# Point mutations in a nanobody directed at a non-haem dioxygenase N-terminal domain-containing protein

The target was a non-haem dioxygenase N-terminal domain-containing protein, possibly represented here by a single domain.

Target sequence: MGIEYKIKFVMPMDFDPSALLRKLPSPIERSAMAEIYNYAVESDGFYFVDHLVNREIASVALRLFIDEALTHSPSIQIIEP

Starting nanobody (VHH) sequence: QVQLVESGGGLVQAGGSLRLSCGASGTIFSRLPLGWYRQASGKQRELVASITSGGITNYADSVKGRFTISRDNAKNTVYLQMNSLKPEDTAVYYCKALDVEINRVNHYWGQGTQVTVSS

A model of the two together, with the target as the first chain:
Amino acid sequence: MGIEYKIKFVMPMDFDPSALLRKLPSPIERSAMAEIYNYAVESDGFYFVDHLVNREIASVALRLFIDEALTHSPSIQIIEP
Amino acid sequence: QVQLVESGGGLVQAGGSLRLSCGASGTIFSRLPLGWYRQASGKQRELVASITSGGITNYADSVKGRFTISRDNAKNTVYLQMNSLKPEDTAVYYCKALDVEINRVNHYWGQGTQVTVSS
């Protein structure tokens, strides 16, 4: 449960999410990260959910996904799925 | 695994046309962003055209107005219609697919098909 976001952008044919994923904030135990926020890479953008457990950590993560989308497209859409 | 097989290459005179096809297997084709790349002898591989899963197309400036990318999801096939061919279009043409997973993007390439445009 939480607030869901769909961040739509045109994914470049050379897209590689590995650098983005390495920057994501992580709690001391990796399995606990999914309790705070979660995400998926999709063919038309990113899915992100803030589980409302730690809004500061989730906000940092969300910002990173938005910034990544903006490096690939001059405009993006953010919608509630 | 995504497997890609190109066909339709060959020898054609300048001003002529060719249609390249790329058949895909091993995953849900309608979800795949697809593209055509080419590599001329001694040069780096370059993007020629791409099409998103939703049908949004993009073209290199050198081919705009002459080449058209399209997809047929029922046939699991992407096409490159090449019109008004020039000797500079001579290259090996490669099909590429992105297979997007939750935590990664996998890049799959075909084996390539030769296009030779004679003057």
């Amino acid at each position: 449960m939480g607030i869901e976001y769909k961040i739509k952008f045109v994914m470049p044919m050379d897209f590689d999410p590995s650098a983005l994923l390495r920057k994501l904030p992580s709690p001391i135990e990796r399995s606990a990260m999914a309790e705070i926020y979660n995400y998926a890479v999709e063919s038309d953008g990113f899915y992100f959910v803030d589980h409302l457990v730690n809004r500061e950590i989730a906000s940092v993560a969300l910002r990173l996904f938005i910034d990544e989308a903006l490096t690939h497209s001059p405009s993006i859409q953010i919608i509630e799925p | 695994q995504v497997q890609l097989v190109e066909s339709g290459g060959g020898l054609v005179q300048a001003g002529g046309s060719l249609r390249l096809s790329c058949g895909a297997s091993g995953t849900i084709f309608s979800r795949l962003p697809l593209g055509w790349y080419r590599q001329a002898s001694g040069k780096q591989r370059e993007l020629v055209a791409s099409i998103t899963s939703g049908g949004i197309t993009n073209y290199a400036d050198s081919v705009k107005g002459r080449f058209t990318i399209s997809r047929d999801n029922a046939k699991n096939t992407v096409y490159l219609q090449m019109n008004s061919l020039k000797p500079e279009d001579t290259a090996v043409y490669y099909c590429k697919a992105l297979d997007v997973e939750i935590n990664r993007v996998n890049h799959y390439w075909g084996q390539g098909t030769q296009v030779t445009v004679s003057s």

The site on the target comprised strand residues K8 and Y39 to E42, loop residues V10 to F15, S43 and D44, and helical residues P17 and L21. Both chains are numbered sequentially, so binder positions follow no antibody numbering scheme. All structures and effects on binding were computed, and none was measured. Each variant was made from, and compared with, the best design up to that point, called the template.

## 1. P33→V

The CDR1 mutation P33→V came out about level with the starting design in the prediction. Proline had rested against target S43, whereas valine met target M1 and H51 in a shifted pose. Binder I102 lost its contact with target A40, and binder N103 its hydrogen bond to target Y39. The rearrangement brought no net advantage, and proline was kept.

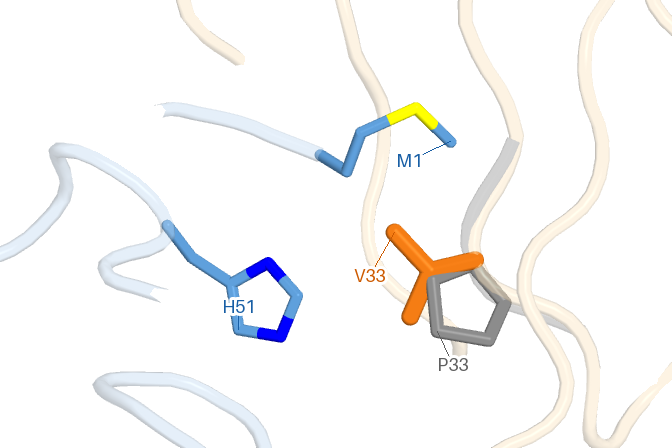
P33→V with target M1 and H51, the old binder laid onto the new pose; in close-ups the old side chain is gray, the new one orange and target residues blue. The close-ups each come from a single predicted structure, whose polar contacts are dashed; a bond that most other predictions lack is treated as absent in the text.

## 2. L98→F

L98→F, in CDR3, came out far behind in the prediction. Leucine had made a hydrophobic contact with target M13, but the variant could not be placed reliably on the target. A rigid aromatic ring may have been too bulky beside this loop.

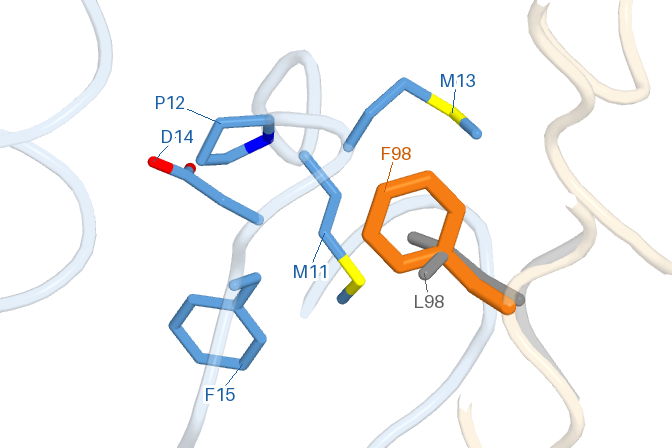
L98→F with target M11 to F15, the variant laid onto the template's pose.

## 3. K96→F

With K96→F in CDR3, the prediction fell far behind the template and the binding mode became uncertain. Lysine had both lain against target M13 and hydrogen-bonded to its backbone. Phenylalanine offers hydrophobic surface but no side-chain donor, so the loss of that bond is a plausible cause, as is the change in shape.

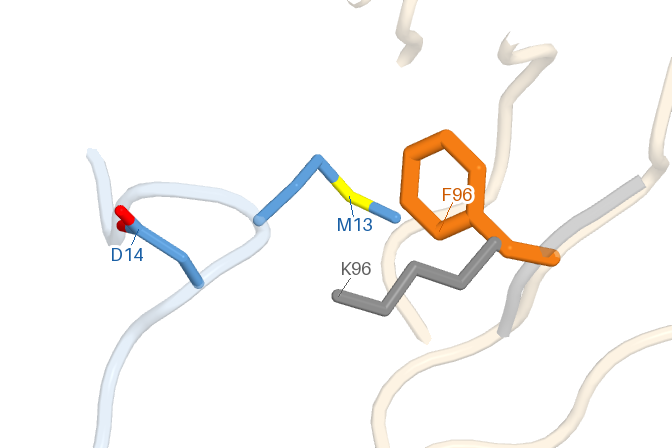
K96→F with target M13 and D14, the variant laid onto the template's pose.

## 4. V100→I

The CDR3 variant V100→I finished far behind in the prediction. Valine had sat against target V41, E42 and S43, where the strand runs into a loop. Isoleucine adds only one methylene group, yet no dependable pose emerged, so the penalty could not be traced to a specific contact.

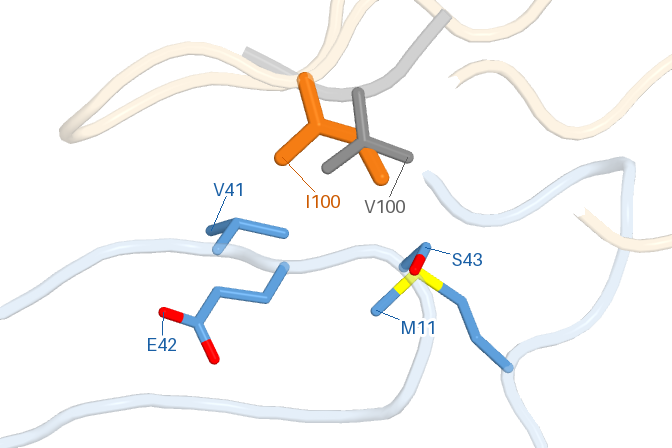
V100→I with target M11, V41, E42 and S43.

## 5. L98→W

L98→W left the design far behind in the prediction. Leucine's contact with target M13 gave way to a complex with no well-defined arrangement. Together with the phenylalanine result, this suggested that the position had little room for a ring.

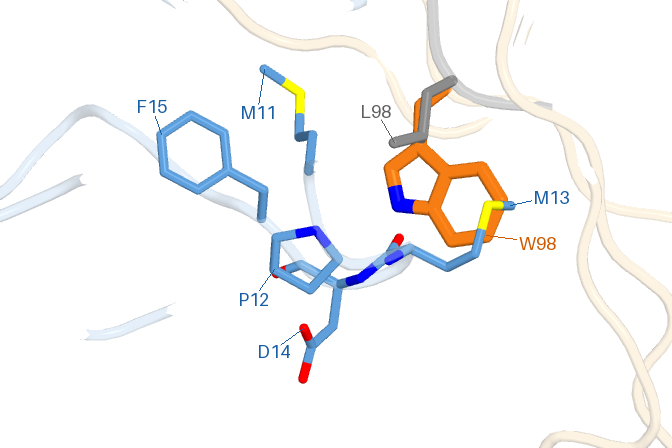
L98→W with target M11 to F15, the variant laid onto the template's pose.

## 6. V105→I

For V105→I in CDR3, the predicted result was far behind the template. Valine had covered a nonpolar patch formed by target F15 and P17. Isoleucine preserves that chemistry, so its extra length may have disturbed a close fit, although the pose was too uncertain to confirm this.

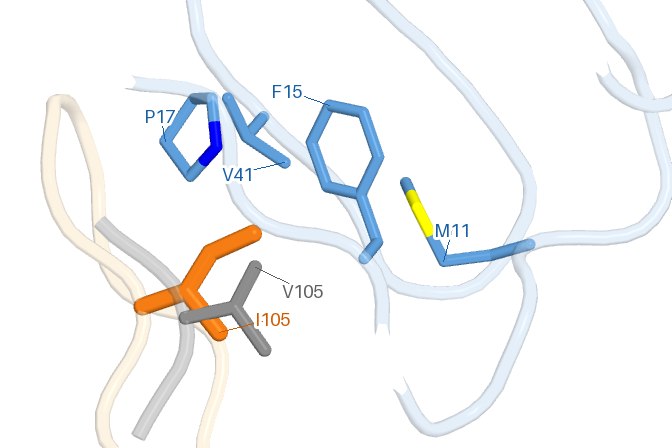
V105→I with target M11, F15, P17 and V41.

## 7. R104→A

R104→A, also in CDR3, came out behind in the prediction. Arginine had only grazed target P17, and the alanine variant lacked a reliable pose. So marginal a contact did not explain the loss; an effect on the shape or charge of CDR3 was possible.

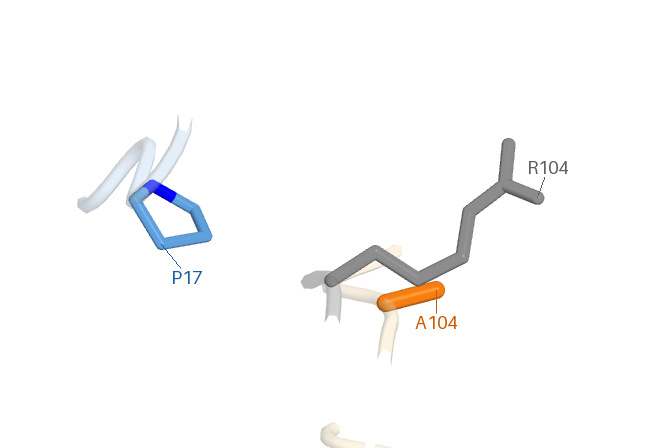
R104→A with target P17.

## 8. I102→D

The CDR3 mutation I102→D came out ahead in the prediction and became the template. Isoleucine had lain against target A40 and formed a backbone-to-backbone hydrogen bond with target V41, while aspartate made no lasting contact. Instead, binder N103 exchanged its hydrogen bond to target Y39 for one to the V41 backbone and settled against both residues. The gain therefore appeared indirect: aspartate, well suited to solvent and to turns, may have let the loop present N103 more favorably.

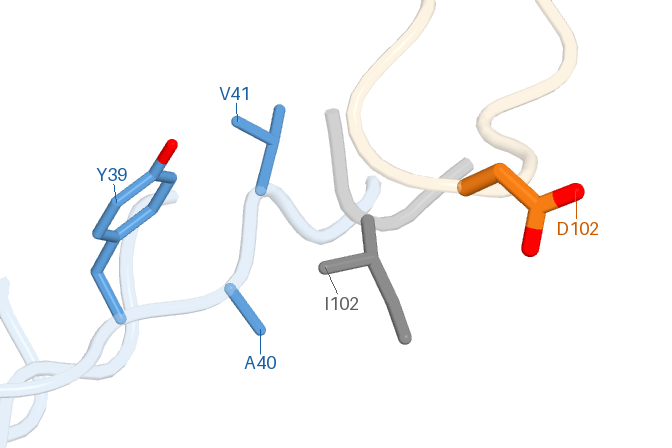
I102→D with target Y39, A40 and V41.

## 9. I56→F

In CDR2, I56→F fell behind the new template in the prediction. Isoleucine had brushed target V10, and phenylalanine kept no consistent contact with the target. The larger ring apparently could not use this small hydrophobic contact, and isoleucine was retained.

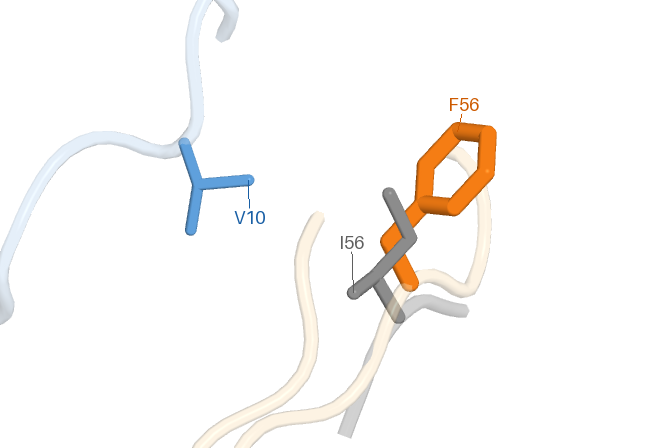
I56→F with target V10.

## 10. R31→P

The prediction was essentially unchanged by R31→P in CDR1. The arginine backbone had hydrogen-bonded to target S43, whereas proline only skimmed that residue. Neither the bond nor the positive charge seemed essential in this setting, but the variant offered no advantage and was not adopted.

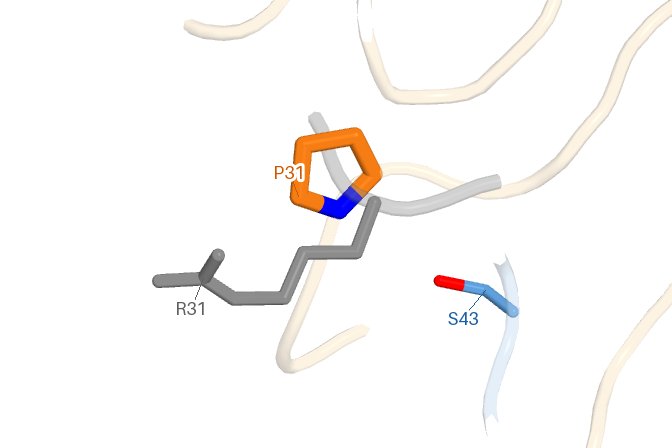
R31→P with target S43.

## 11. V100→I

On the template carrying D102, V100→I came out about even in the prediction. Isoleucine preserved valine's contacts with target V41, E42 and S43 and also reached target M11. The same mutation had been heavily penalized in the starting design, so the rearranged CDR3 had probably become more tolerant. The added contact gave no predicted benefit, and valine stayed.

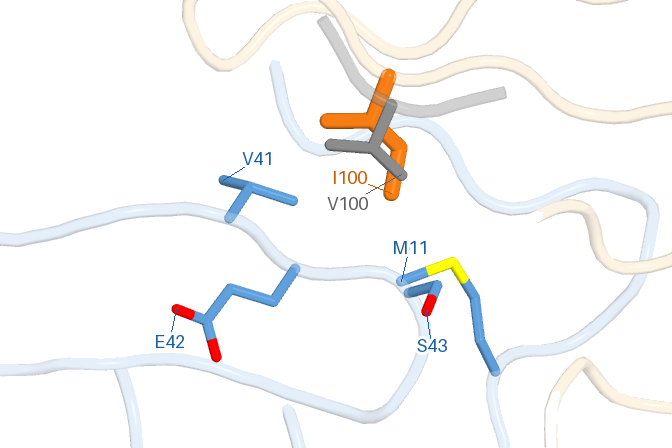
V100→I in the D102 template, with target M11, V41, E42 and S43.

## 12. R31→K

R31→K moved the design ahead in the prediction and was carried forward with I102→D. Lysine made the same backbone hydrogen bond to target S43 as arginine and kept the positive charge. The contacts thus offered no explanation for the improvement.

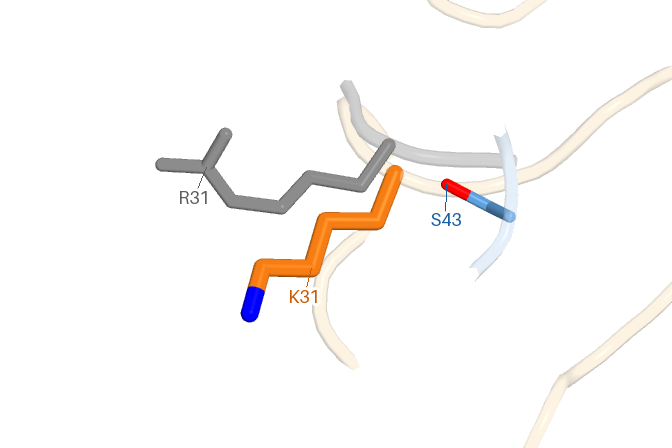
R31→K with target S43.

## 13. N103→Q

The prediction put the CDR3 variant N103→Q behind the template. Asparagine had lain against target Y39 and V41 and hydrogen-bonded to the V41 backbone. Glutamine stayed against Y39 and bonded to both its side chain and its backbone, but lost V41. The longer side chain seemed to carry the amide away from its preferred partner, and the new bonds did not compensate.

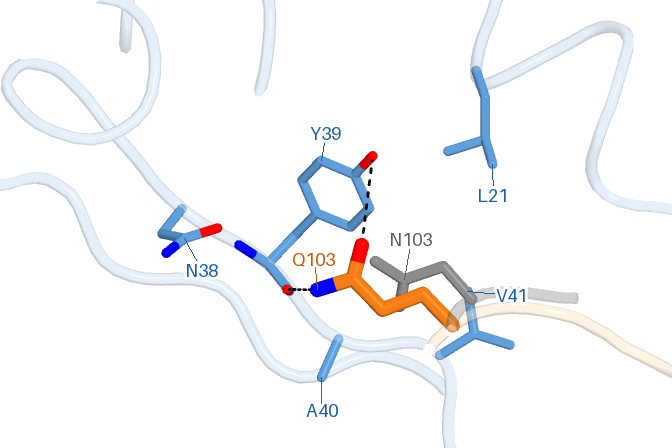
N103→Q with target L21 and N38 to V41.

## 14. G54→E

G54→E, in CDR2, came out ahead in the prediction and joined the template. Glycine had made no persistent contact, whereas glutamate formed a salt bridge with target K8. The carboxylate also lay close to the like-charged target D44, but attraction to the lysine evidently outweighed any repulsion.

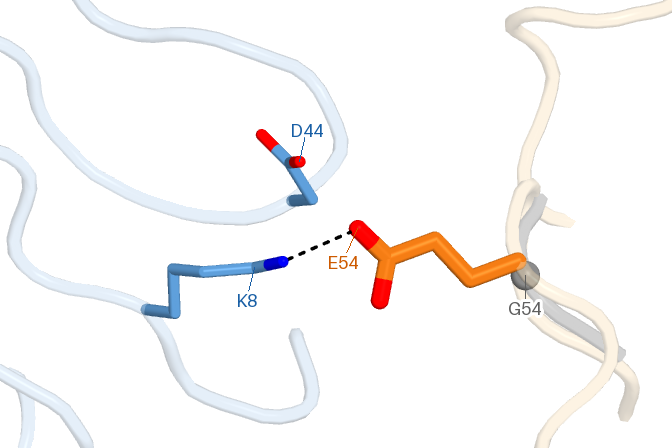
G54→E with target K8 and D44.

## 15. A97→S

With A97→S in CDR3, the design dropped far behind in the prediction. Alanine had been in slight contact with target M13, and serine had no regular target partner. That difference was too small to account for the result. A hydroxyl here may instead have unsettled the base of CDR3, between binder K96 and L98, which both engaged M13.

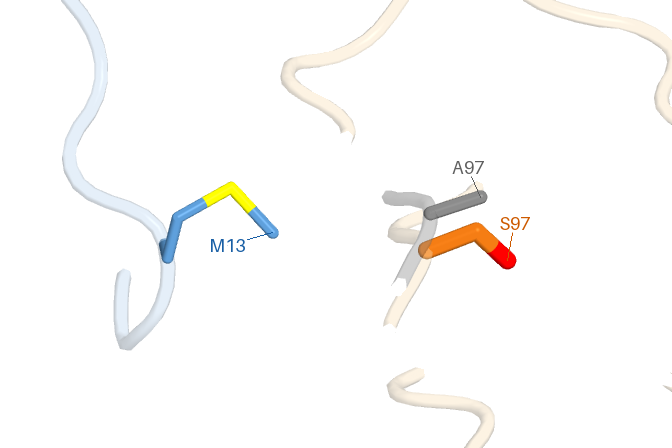
A97→S with target M13.

## 16. P33→V

Made on the updated template, P33→V again came out level in the prediction. Proline's contact with target S43 was replaced by glancing contacts with target M11, M13 and S43. Elsewhere, binder L47 met target M13, binder S53 hydrogen-bonded to target S43, and binder E54 came against target D44. These additions yielded no net gain, and proline remained.

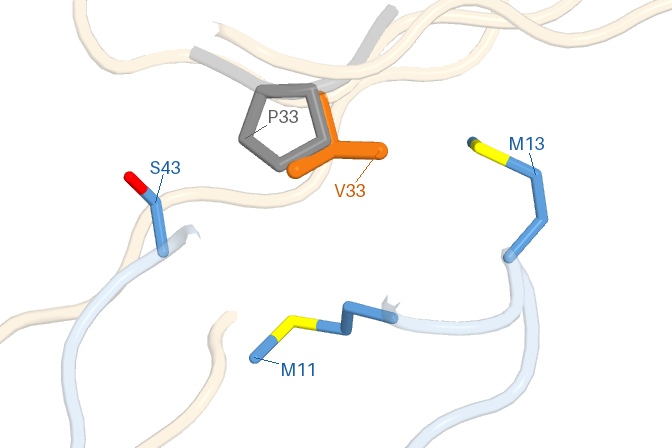
P33→V with target M11, M13 and S43.

## 17. S50→P

The CDR2 mutation S50→P came out neither ahead nor behind in the prediction. Both residues rested against target M13, suggesting that a compact side chain sufficed and the hydroxyl was dispensable. The template kept serine.

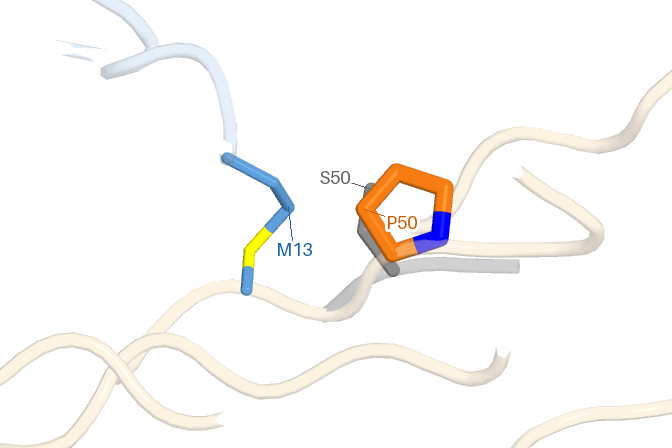
S50→P with target M13.

## 18. L98→Y

L98→Y ended far behind in the prediction. Tyrosine contacted target M11 and M13, as leucine did in this template. However, binder V100 lost target S43, and binder H107 lost its hydrogen bond to the backbone of target F15. The ring appeared to fit only by displacing other parts of CDR3, consistent with the earlier aromatic variants.

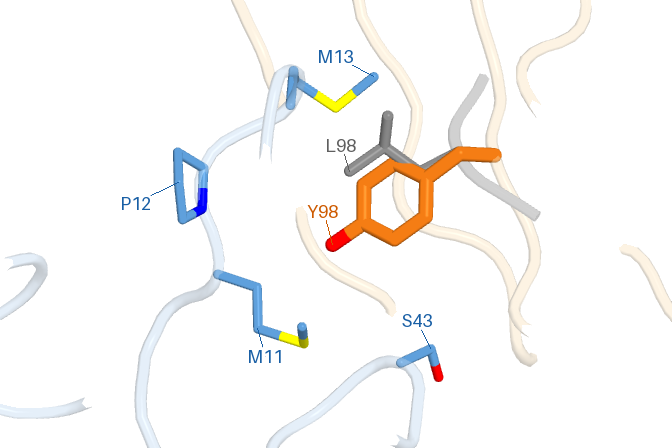
L98→Y with target M11, P12, M13 and S43.

## 19. L98→M

L98→M came out behind in the prediction, and leucine was retained. Methionine kept the contacts with target M11 and M13 and extended to target P12. The penalty was smaller than for the aromatic residues, but the longer, more flexible chain probably matched this space less well than branched leucine.

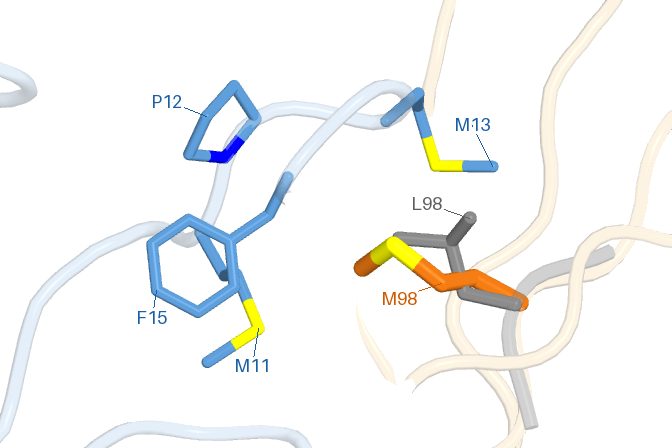
L98→M with target M11, P12, M13 and F15.

## The resulting design

The best design was the template from variant 14, R31→K/G54→E/I102→D. It came out far ahead of the starting nanobody in the prediction, and its interface was modelled with confidence.

Final sequence: QVQLVESGGGLVQAGGSLRLSCGASGTIFSKLPLGWYRQASGKQRELVASITSEGITNYADSVKGRFTISRDNAKNTVYLQMNSLKPEDTAVYYCKALDVEDNRVNHYWGQGTQVTVSS

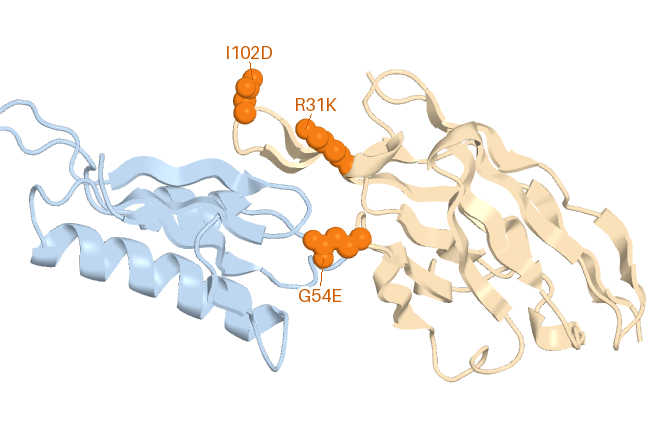
The whole final complex, with the target in pale blue, the binder in pale orange and side chains that differ from the start as orange spheres.

## What the predictions favor at this site

The modelled interface centered on target M13, surrounded by binder Y37, S50, K96 and L98. The predictions favored lysine at binder position 96, able to bond to the M13 backbone, alanine at 97, and leucine at 98, which also met target M11. Along the same stretch of the target, binder I56 contacted V10, V105 covered F15 and P17, and H107 lay against D14 while bonding to the F15 backbone. Compact aliphatic residues were preferred at binder positions 56 and 105.

At the target strand from Y39 to E42, the favored arrangement was a short amide at binder position 103 bonding to the V41 backbone, with aspartate rather than isoleucine at 102. Valine sufficed at 100, where isoleucine was tolerated only in the D102 background. At the periphery, the predictions favored glutamate at binder position 54 to pair with target K8 and, for unclear reasons, lysine at 31. Binder positions 33 and 50 accepted the small alternatives tried.

The changes to avoid, according to the predictions, were aromatic rings at binder positions 56, 96 and 98, methionine at 98, longer side chains at 103 and 105, serine at 97, and removal of the arginine at 104. Additional contacts alone did not ensure better predicted binding, and the one gain from a new side-chain partner at the mutated position came from a complementary charge at the edge of the site.